Reshaping a nanobody against a Hymenobacter DUF3168 protein

The target is the DUF3168 domain-containing protein from Hymenobacter: MSFQVVEPGQLIRSLLTQNAPVVALLGYVEAGESKYRIYPLRAPQGTPFPYVCYQVISQNADTSASCDLDDTARVQLSLFTQTYTEVCTLSQACRKALHRQRVDSVTIDLDQQLDHYSDPALCYFRTQDYLLEGLES

The starting nanobody, numbered sequentially along its chain, is: EVQLVESGGGLVQTGGSLRLSCTASGSLSSFYIMGWYRQVPGTQYELVAGINKYGYKAYEDSVKGRFTISRDNAKNTLYLQMNSLKPEDTGMYYCAGDFSIVGPSSWGQGTQVTVSS

Predicted structure:
């Protein structure tokens, strides 16, 4: 018996890059290719706003005998923007791409959202924590 | 502050074309992103096409290759060229700058596009 492993961060990135509002905000063309300012963990130095970083901050295996699909993960998006209006717009687009989505057995729900401002970076950033359930195939 | 007025909708047969216009009372360059949105009755609004300040154009999958977004900064006008129209493109089309967390309450009256078979 083989199992298909679902990488939570890659799933999140895939849903974001399939969403027209998100790619409208984060997309650019480089050398004739579409690229997106969506990065694992941290963006390259000098990346212009807006951009998104994602991080799997926990992943828990659950072997409860009563549940077929019980592995969970928490993925945090960090949304970095020049203005507060931009962080609100980007966060709504990301929420619409991810909240209450189902991909096969996996469900994704926004669990927590917090606003921040970085004085050293002179930027607004917002964190969104998404809870993924049903990760085992 | 900046008022956006849509025009160019109408009744057209399947396979036909329409060009929507969105004229702003102020400078279009003040928006990070501008876009065309549509509402299919009984559903949520969806972004049909968008253009950001870096010039990146994004399209909803169902319209790629058929619709083209563009802007004319001298006329403060955003355009949506719609070719090869299908009945499923029927809906109310709205022009908006930047996405609001409160949704479309700040949008204008829109322009109706109806595609007959």

All structures and binding effects here are predictions drawn from computer models of the interface, not measurements.

The first mutant carries Tyr54→Ile in the binder's CDR2, where the tyrosine rests against target Arg37 and hydrogen-bonds to the backbone of target Phe49. For this variant, the predicted binding affinity declines. The model cannot place it reliably, but a short, branched isoleucine probably fails to replace a flat ring beside the arginine. The starting design remains the template, the best design so far and the base for the next swaps.

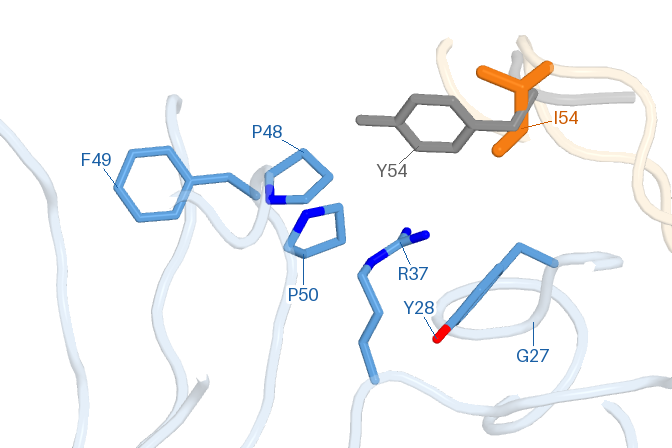
Tyr54→Ile near target Arg37 and Phe49, with the old side chain gray, the new one orange and target residues blue. These views use one predicted model apiece and draw its polar contacts as dashes; a bond that most other predictions lack is treated as absent in the text.

The next mutant combines Tyr32→Lys, Ala58→Pro and Ile101→Leu. In CDR1, Tyr32 touches target Leu25 and Pro50 and hydrogen-bonds to the Leu25 backbone. Ala58 in CDR2 meets target Val23 and Ala24, while Ile101 in CDR3 has no consistent partner. After these swaps, the predicted affinity for the target is much lower. No dependable binding geometry emerges. Losing the ring or constraining the backbone with proline could each be responsible.

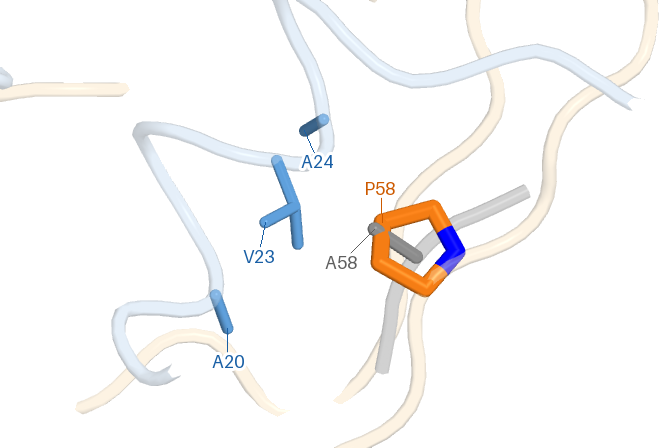
Ala58→Pro near target Ala20, Val23 and Ala24.

Ile33→Tyr alters a CDR1 residue that lies against Ala24 and Leu25 on a target helix. Binding is evaluated for this swap, which is predicted to hurt it badly. The mutant's position on the target is uncertain, and a likely reason is that the ring is too large for the space beside the helix.

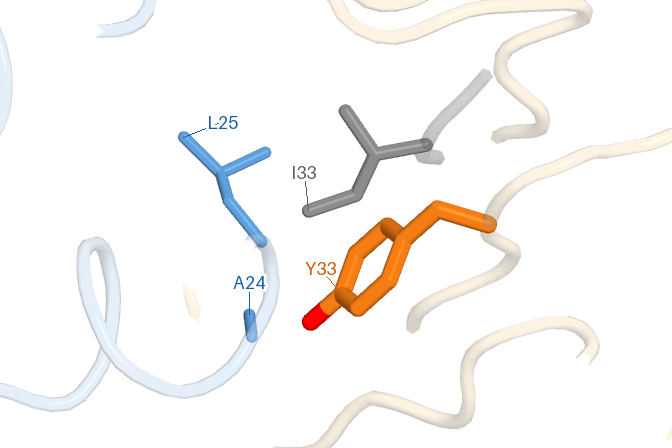
Ile33→Tyr beside target Ala24 and Leu25.

Ile33→Leu changes the same contact with target Ala24 and Leu25. For this mutant, the predicted affinity improves. Leucine keeps both partners, so the contacts alone do not explain the gain; moving the branch farther from the backbone may ease the fit. This mutant becomes the template.

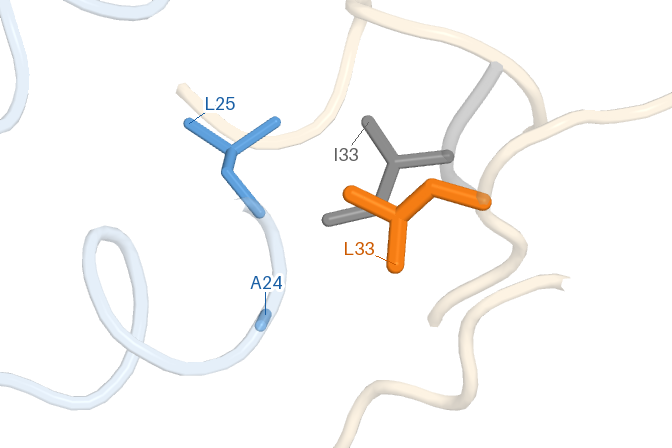
Ile33→Leu beside target Ala24 and Leu25.

Tyr32→Gly, Tyr56→Met and Val102→Leu come together. Tyr32 holds target Leu25 and Pro50, and Val102 in CDR3 has no regular contact. Tyr56 in CDR2 spreads across target Val23, Gly27, Tyr28, Ser34 and Tyr36, hydrogen-bonding to the last. After the swaps, the computed affinity is far lower. The model finds no convincing arrangement. Glycine removes everything the Tyr32 side chain supplied, a plausible cause, though the other swaps may contribute.

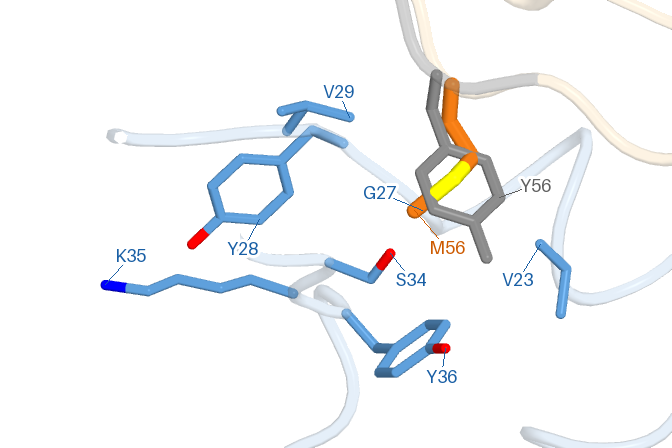
Tyr56→Met among target Val23, Gly27, Tyr28, Ser34 and Tyr36.

Tyr32→Leu is paired with Gly55→Asp, replacing the ring on target Leu25 and Pro50 and a CDR2 glycine with no lasting contact. The pair is predicted to neither help nor hurt binding appreciably. Leu32 loses the hydrogen bond but keeps both neighbors and reaches target Glu86, while Asp55 finds no steady partner. Binder Lys53 gains a salt bridge to Glu86, and binder Tyr56 and Ala58 leave target Val23. Gains and losses seem to cancel, and the template is unchanged.

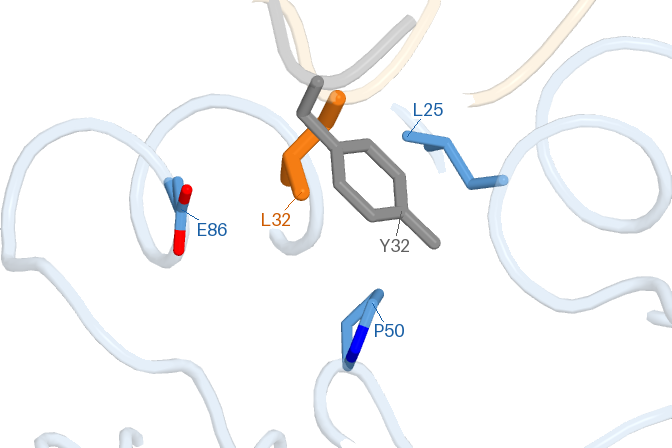
Tyr32→Leu near target Leu25, Pro50 and Glu86, with the old binder superimposed on the new pose.

Leu33→Val shortens the side chain facing target Ala24 and Leu25. For this variant, the predicted affinity holds roughly steady. Valine touches only Ala24, suggesting that a compact aliphatic group matters more here than reaching Leu25. The template keeps leucine.

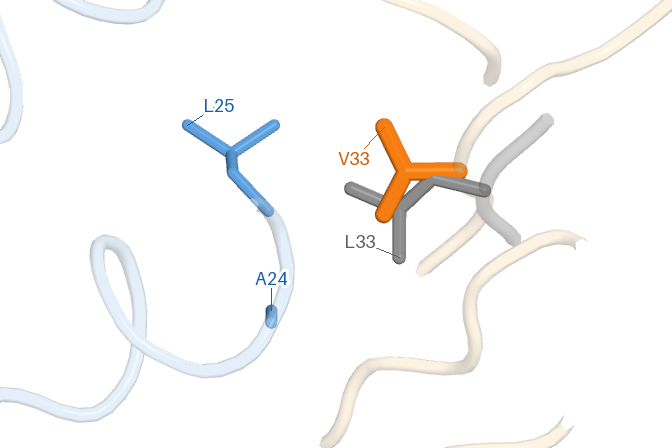
Leu33→Val beside target Ala24 and Leu25.

The following mutant has Leu33→Arg and Phe99→Glu. Leu33 sits on target Ala24 and Leu25, and Phe99 in CDR3 contacts target Leu25, Glu86 and Thr89, with a backbone hydrogen bond to Thr89. After both swaps, the expected affinity is much lower. The complex cannot be modelled with confidence. Charges are costly to bury against nonpolar surface, and the new glutamate may also be repelled by Glu86.

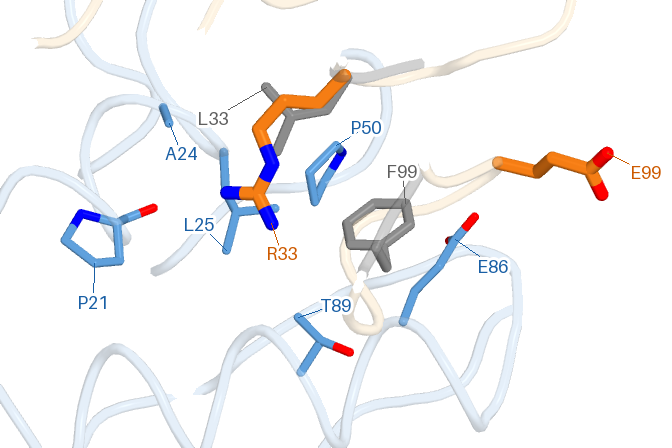
Phe99→Glu and Leu33→Arg near target Ala24, Leu25, Glu86 and Thr89, with the mutant superimposed on the earlier design's pose.

Leu33→Phe and Tyr54→Trp enlarge the residue on target Ala24 and Leu25 and the ring that, in this template, lies on target Tyr28 and Arg37. Binding is evaluated for the pair, which is predicted to harm it severely. No trustworthy pose results. Crowding at position 33 would echo the tyrosine tried there, but tryptophan's share is unknown.

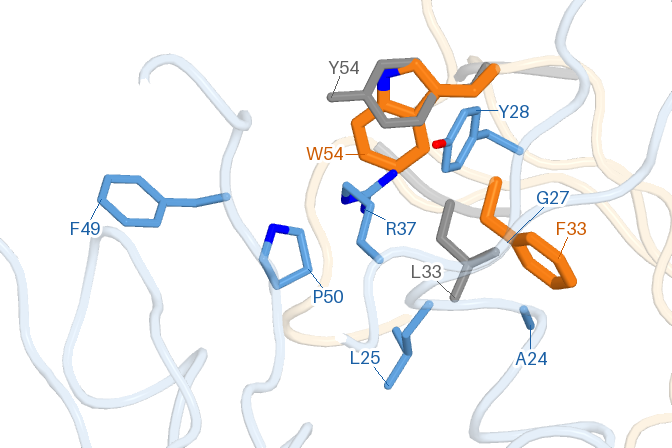
Tyr54→Trp and Leu33→Phe near target Ala24, Leu25, Tyr28 and Arg37.

Next come Leu28→Ile, Tyr56→Ala and Ile101→Ala. Binder Leu28 in CDR1 makes no stable contact, Tyr56 covers target Val23, Gly27, Tyr28, Ser34 and Tyr36, and Ile101 only grazes target Thr89. For this mutant, the computed affinity improves. Ala56 retains just Gly27, while Ile28 and Ala101 remain peripheral. However, binder Tyr54 gains a backbone-to-backbone hydrogen bond with target Val29 and touches target Pro48, and binder Ala58 reaches target Ala20. CDR2 may settle closer to the target's strand, although no single swap can be credited. All three enter the template.

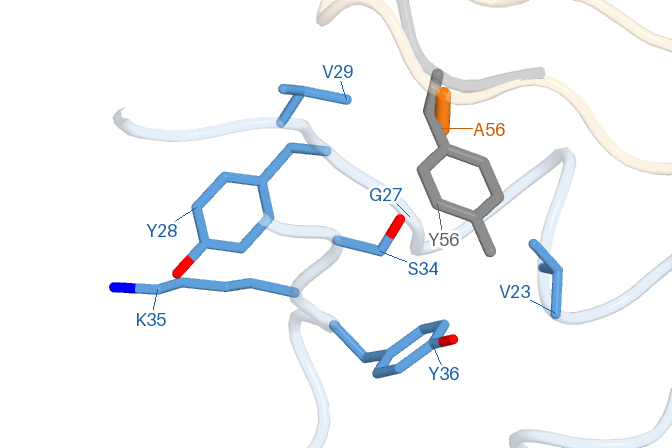
Tyr56→Ala near target Val23, Gly27, Tyr28, Val29 and Tyr36.

Tyr32→Leu now accompanies Ala56→Leu. The tyrosine contacts target Leu25 and Pro50, and the alanine rests on target Gly27. After these swaps, the predicted affinity is far lower. The model yields no reliable placement. Since Leu32 was tolerated earlier, Leu56 may be the poor fit, or this template may depend more on the Tyr32 hydrogen bond.

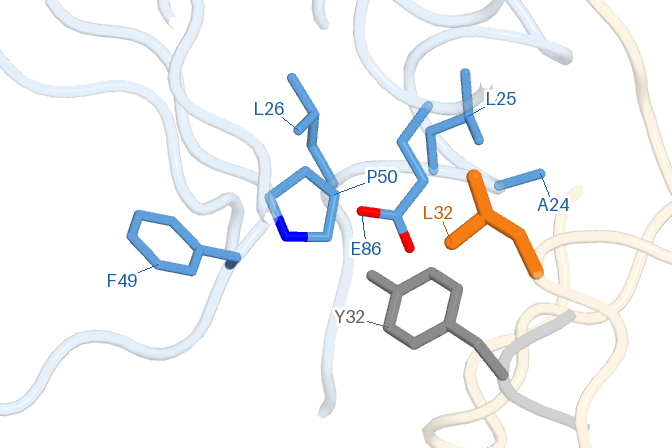
Tyr32→Leu near target Leu25, Pro50 and Glu86.

Ala56→Tyr and Ala101→Ile restore the original residues where alanines touch target Gly27 and brush target Thr89. Together they are predicted to leave binding about the same. Tyr56 recovers its broad patch and its hydrogen bond to target Tyr36, and Ile101 meets target Cys88, but the recent contacts with target Val29, Pro48 and Ala20 disappear. The two arrangements appear comparable, so the alanines alone may not explain the earlier gain, and Ile28 could play a part. The template stays as it is.

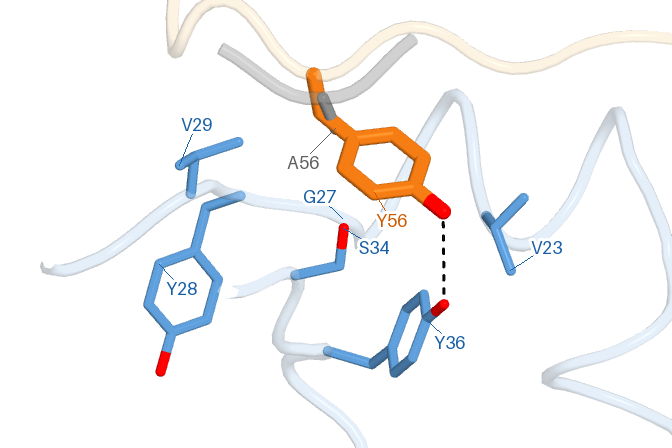
Ala56→Tyr among target Val23, Gly27, Tyr28, Ser34 and Tyr36.

Another mutant joins Tyr32→Leu, Tyr54→Trp and Ala58→Phe. Tyr32 lies on target Leu25 and Pro50; Tyr54 meets target Tyr28, Arg37 and Pro48 and bonds to the Val29 backbone; Ala58 nestles against target Ala20, Val23 and Ala24. For this variant, the expected affinity declines steeply. Its binding mode is unresolved. Phenylalanine may not fit where a methyl group meets the helix, though both other swaps have also appeared in poorly faring mutants.

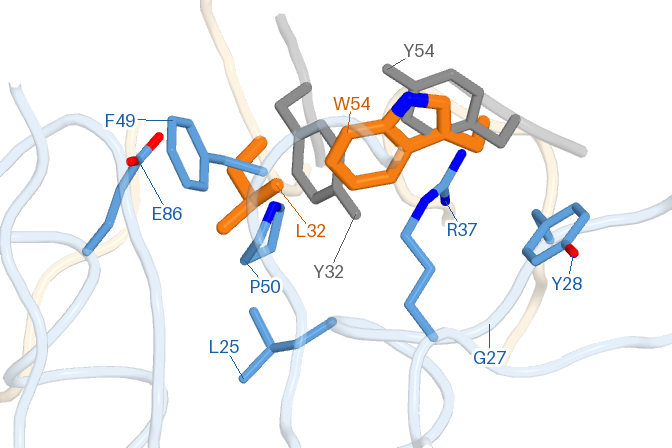
Tyr54→Trp and Tyr32→Leu near target Leu25, Tyr28, Arg37 and Pro50.

Tyr54→Phe and Lys57→Ile both fall in CDR2, where Tyr54 engages target Tyr28, Val29, Arg37 and Pro48, and Lys57 skims target Val23. After these swaps, the predicted affinity is higher. Phe54 keeps all those partners except Pro48, and Ile57 still only skims Val23. Farther away, binder Val102 gains contacts with target Thr85 and Glu86 and a backbone hydrogen bond to Thr89. Meanwhile binder Phe99 leaves target Leu25 and Glu86, and framework Leu47 leaves target Pro21. The hydroxyl at position 54 seems dispensable, but either swap could drive the gain. Both join the template.

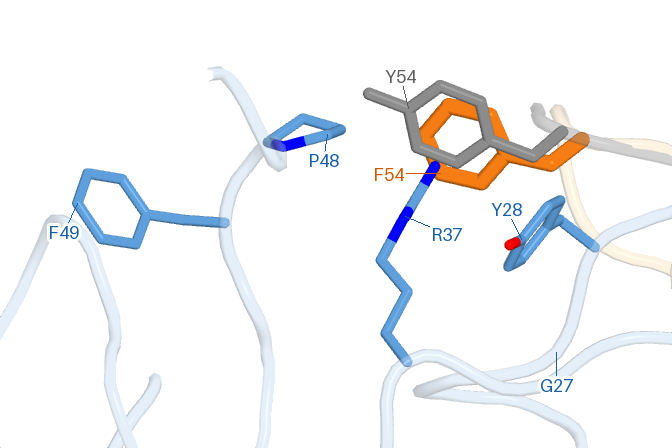
Tyr54→Phe near target Gly27, Tyr28, Arg37 and Pro48.

Tyr32→Trp and Gly55→Glu replace the tyrosine on target Leu25 and Pro50 and a glycine that lightly touches target Val29. Binding is evaluated for the pair, which is predicted to weaken it greatly. Trp32 contacts Pro50 and target Glu86 but loses Leu25, hydrogen bond included, while Glu55 remains marginal. Binder Val102 loses target Thr85 and its bond to Thr89, and binder Leu47 shifts from target Ala20 to Pro21. The larger ring may push the binder out of register, though the added charge cannot be excluded.

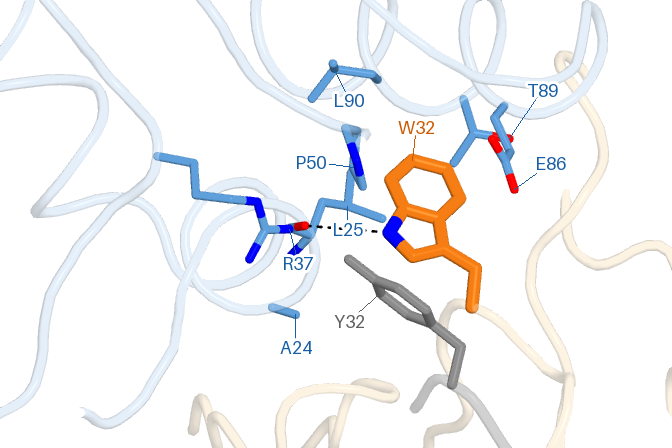
Tyr32→Trp near target Leu25, Pro50 and Glu86.

Phe54→Leu replaces the ring that lies on target Tyr28 and Arg37, at the residue whose backbone bonds to target Val29. For this mutant, the predicted affinity declines. Leucine keeps Tyr28 and the backbone bond, and binder Leu47 regains target Pro21, but Arg37 is lost. Together with the isoleucine result, this suggests that the arginine favors an aromatic face, perhaps through a cation–π interaction.

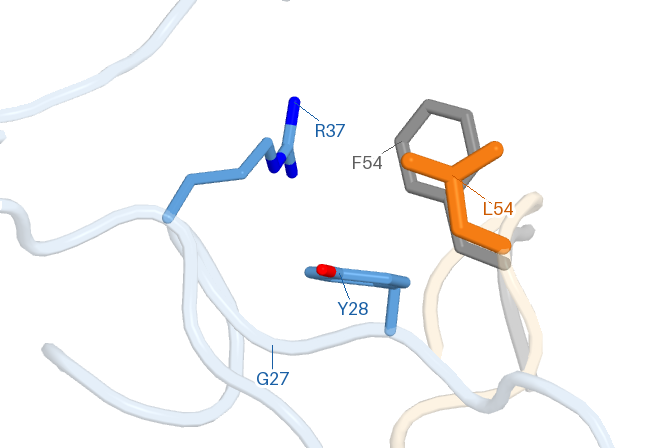
Phe54→Leu near target Gly27, Tyr28 and Arg37.

The best design is therefore the template carrying Leu28→Ile, Ile33→Leu, Tyr54→Phe, Tyr56→Ala, Lys57→Ile and Ile101→Ala. It has a confidently modelled interface and is predicted to bind far better than the starting nanobody.

Its sequence is: EVQLVESGGGLVQTGGSLRLSCTASGSISSFYLMGWYRQVPGTQYELVAGINKFGAIAYEDSVKGRFTISRDNAKNTLYLQMNSLKPEDTGMYYCAGDFSAVGPSSWGQGTQVTVSS

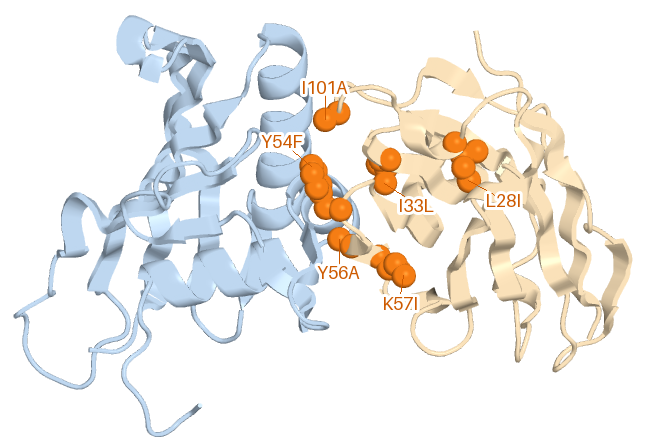
The whole final complex, with the target pale blue, the binder pale orange and side chains that differ from the start as orange spheres.

Against this target, the predictions favor compact nonpolar side chains along the helix from Ala20 to Leu25: leucine or valine at binder position 33, alanine at 58 and the framework's Leu47. They favor tyrosine at binder position 32, which covers target Leu25 and Pro50 while bonding to the backbone, and phenylalanine or tyrosine at 54, against target Tyr28 and Arg37. Binder position 56 accommodates alanine or tyrosine. Hydrogen bonds from binder Asn52 to the backbone of target Ala24 and Gly27, from the Phe54 backbone to target Val29 and from the Val102 backbone to target Thr89 complete the modelled interface.

The clearest things to avoid are a bulky ring at binder position 33 and an aliphatic residue at 54. The predictions also caution against tryptophan at 32 or 54, charges at 32, 33 or 99, glycine at 32, methionine or leucine at 56, and proline or phenylalanine at 58, although these were tested only alongside other swaps.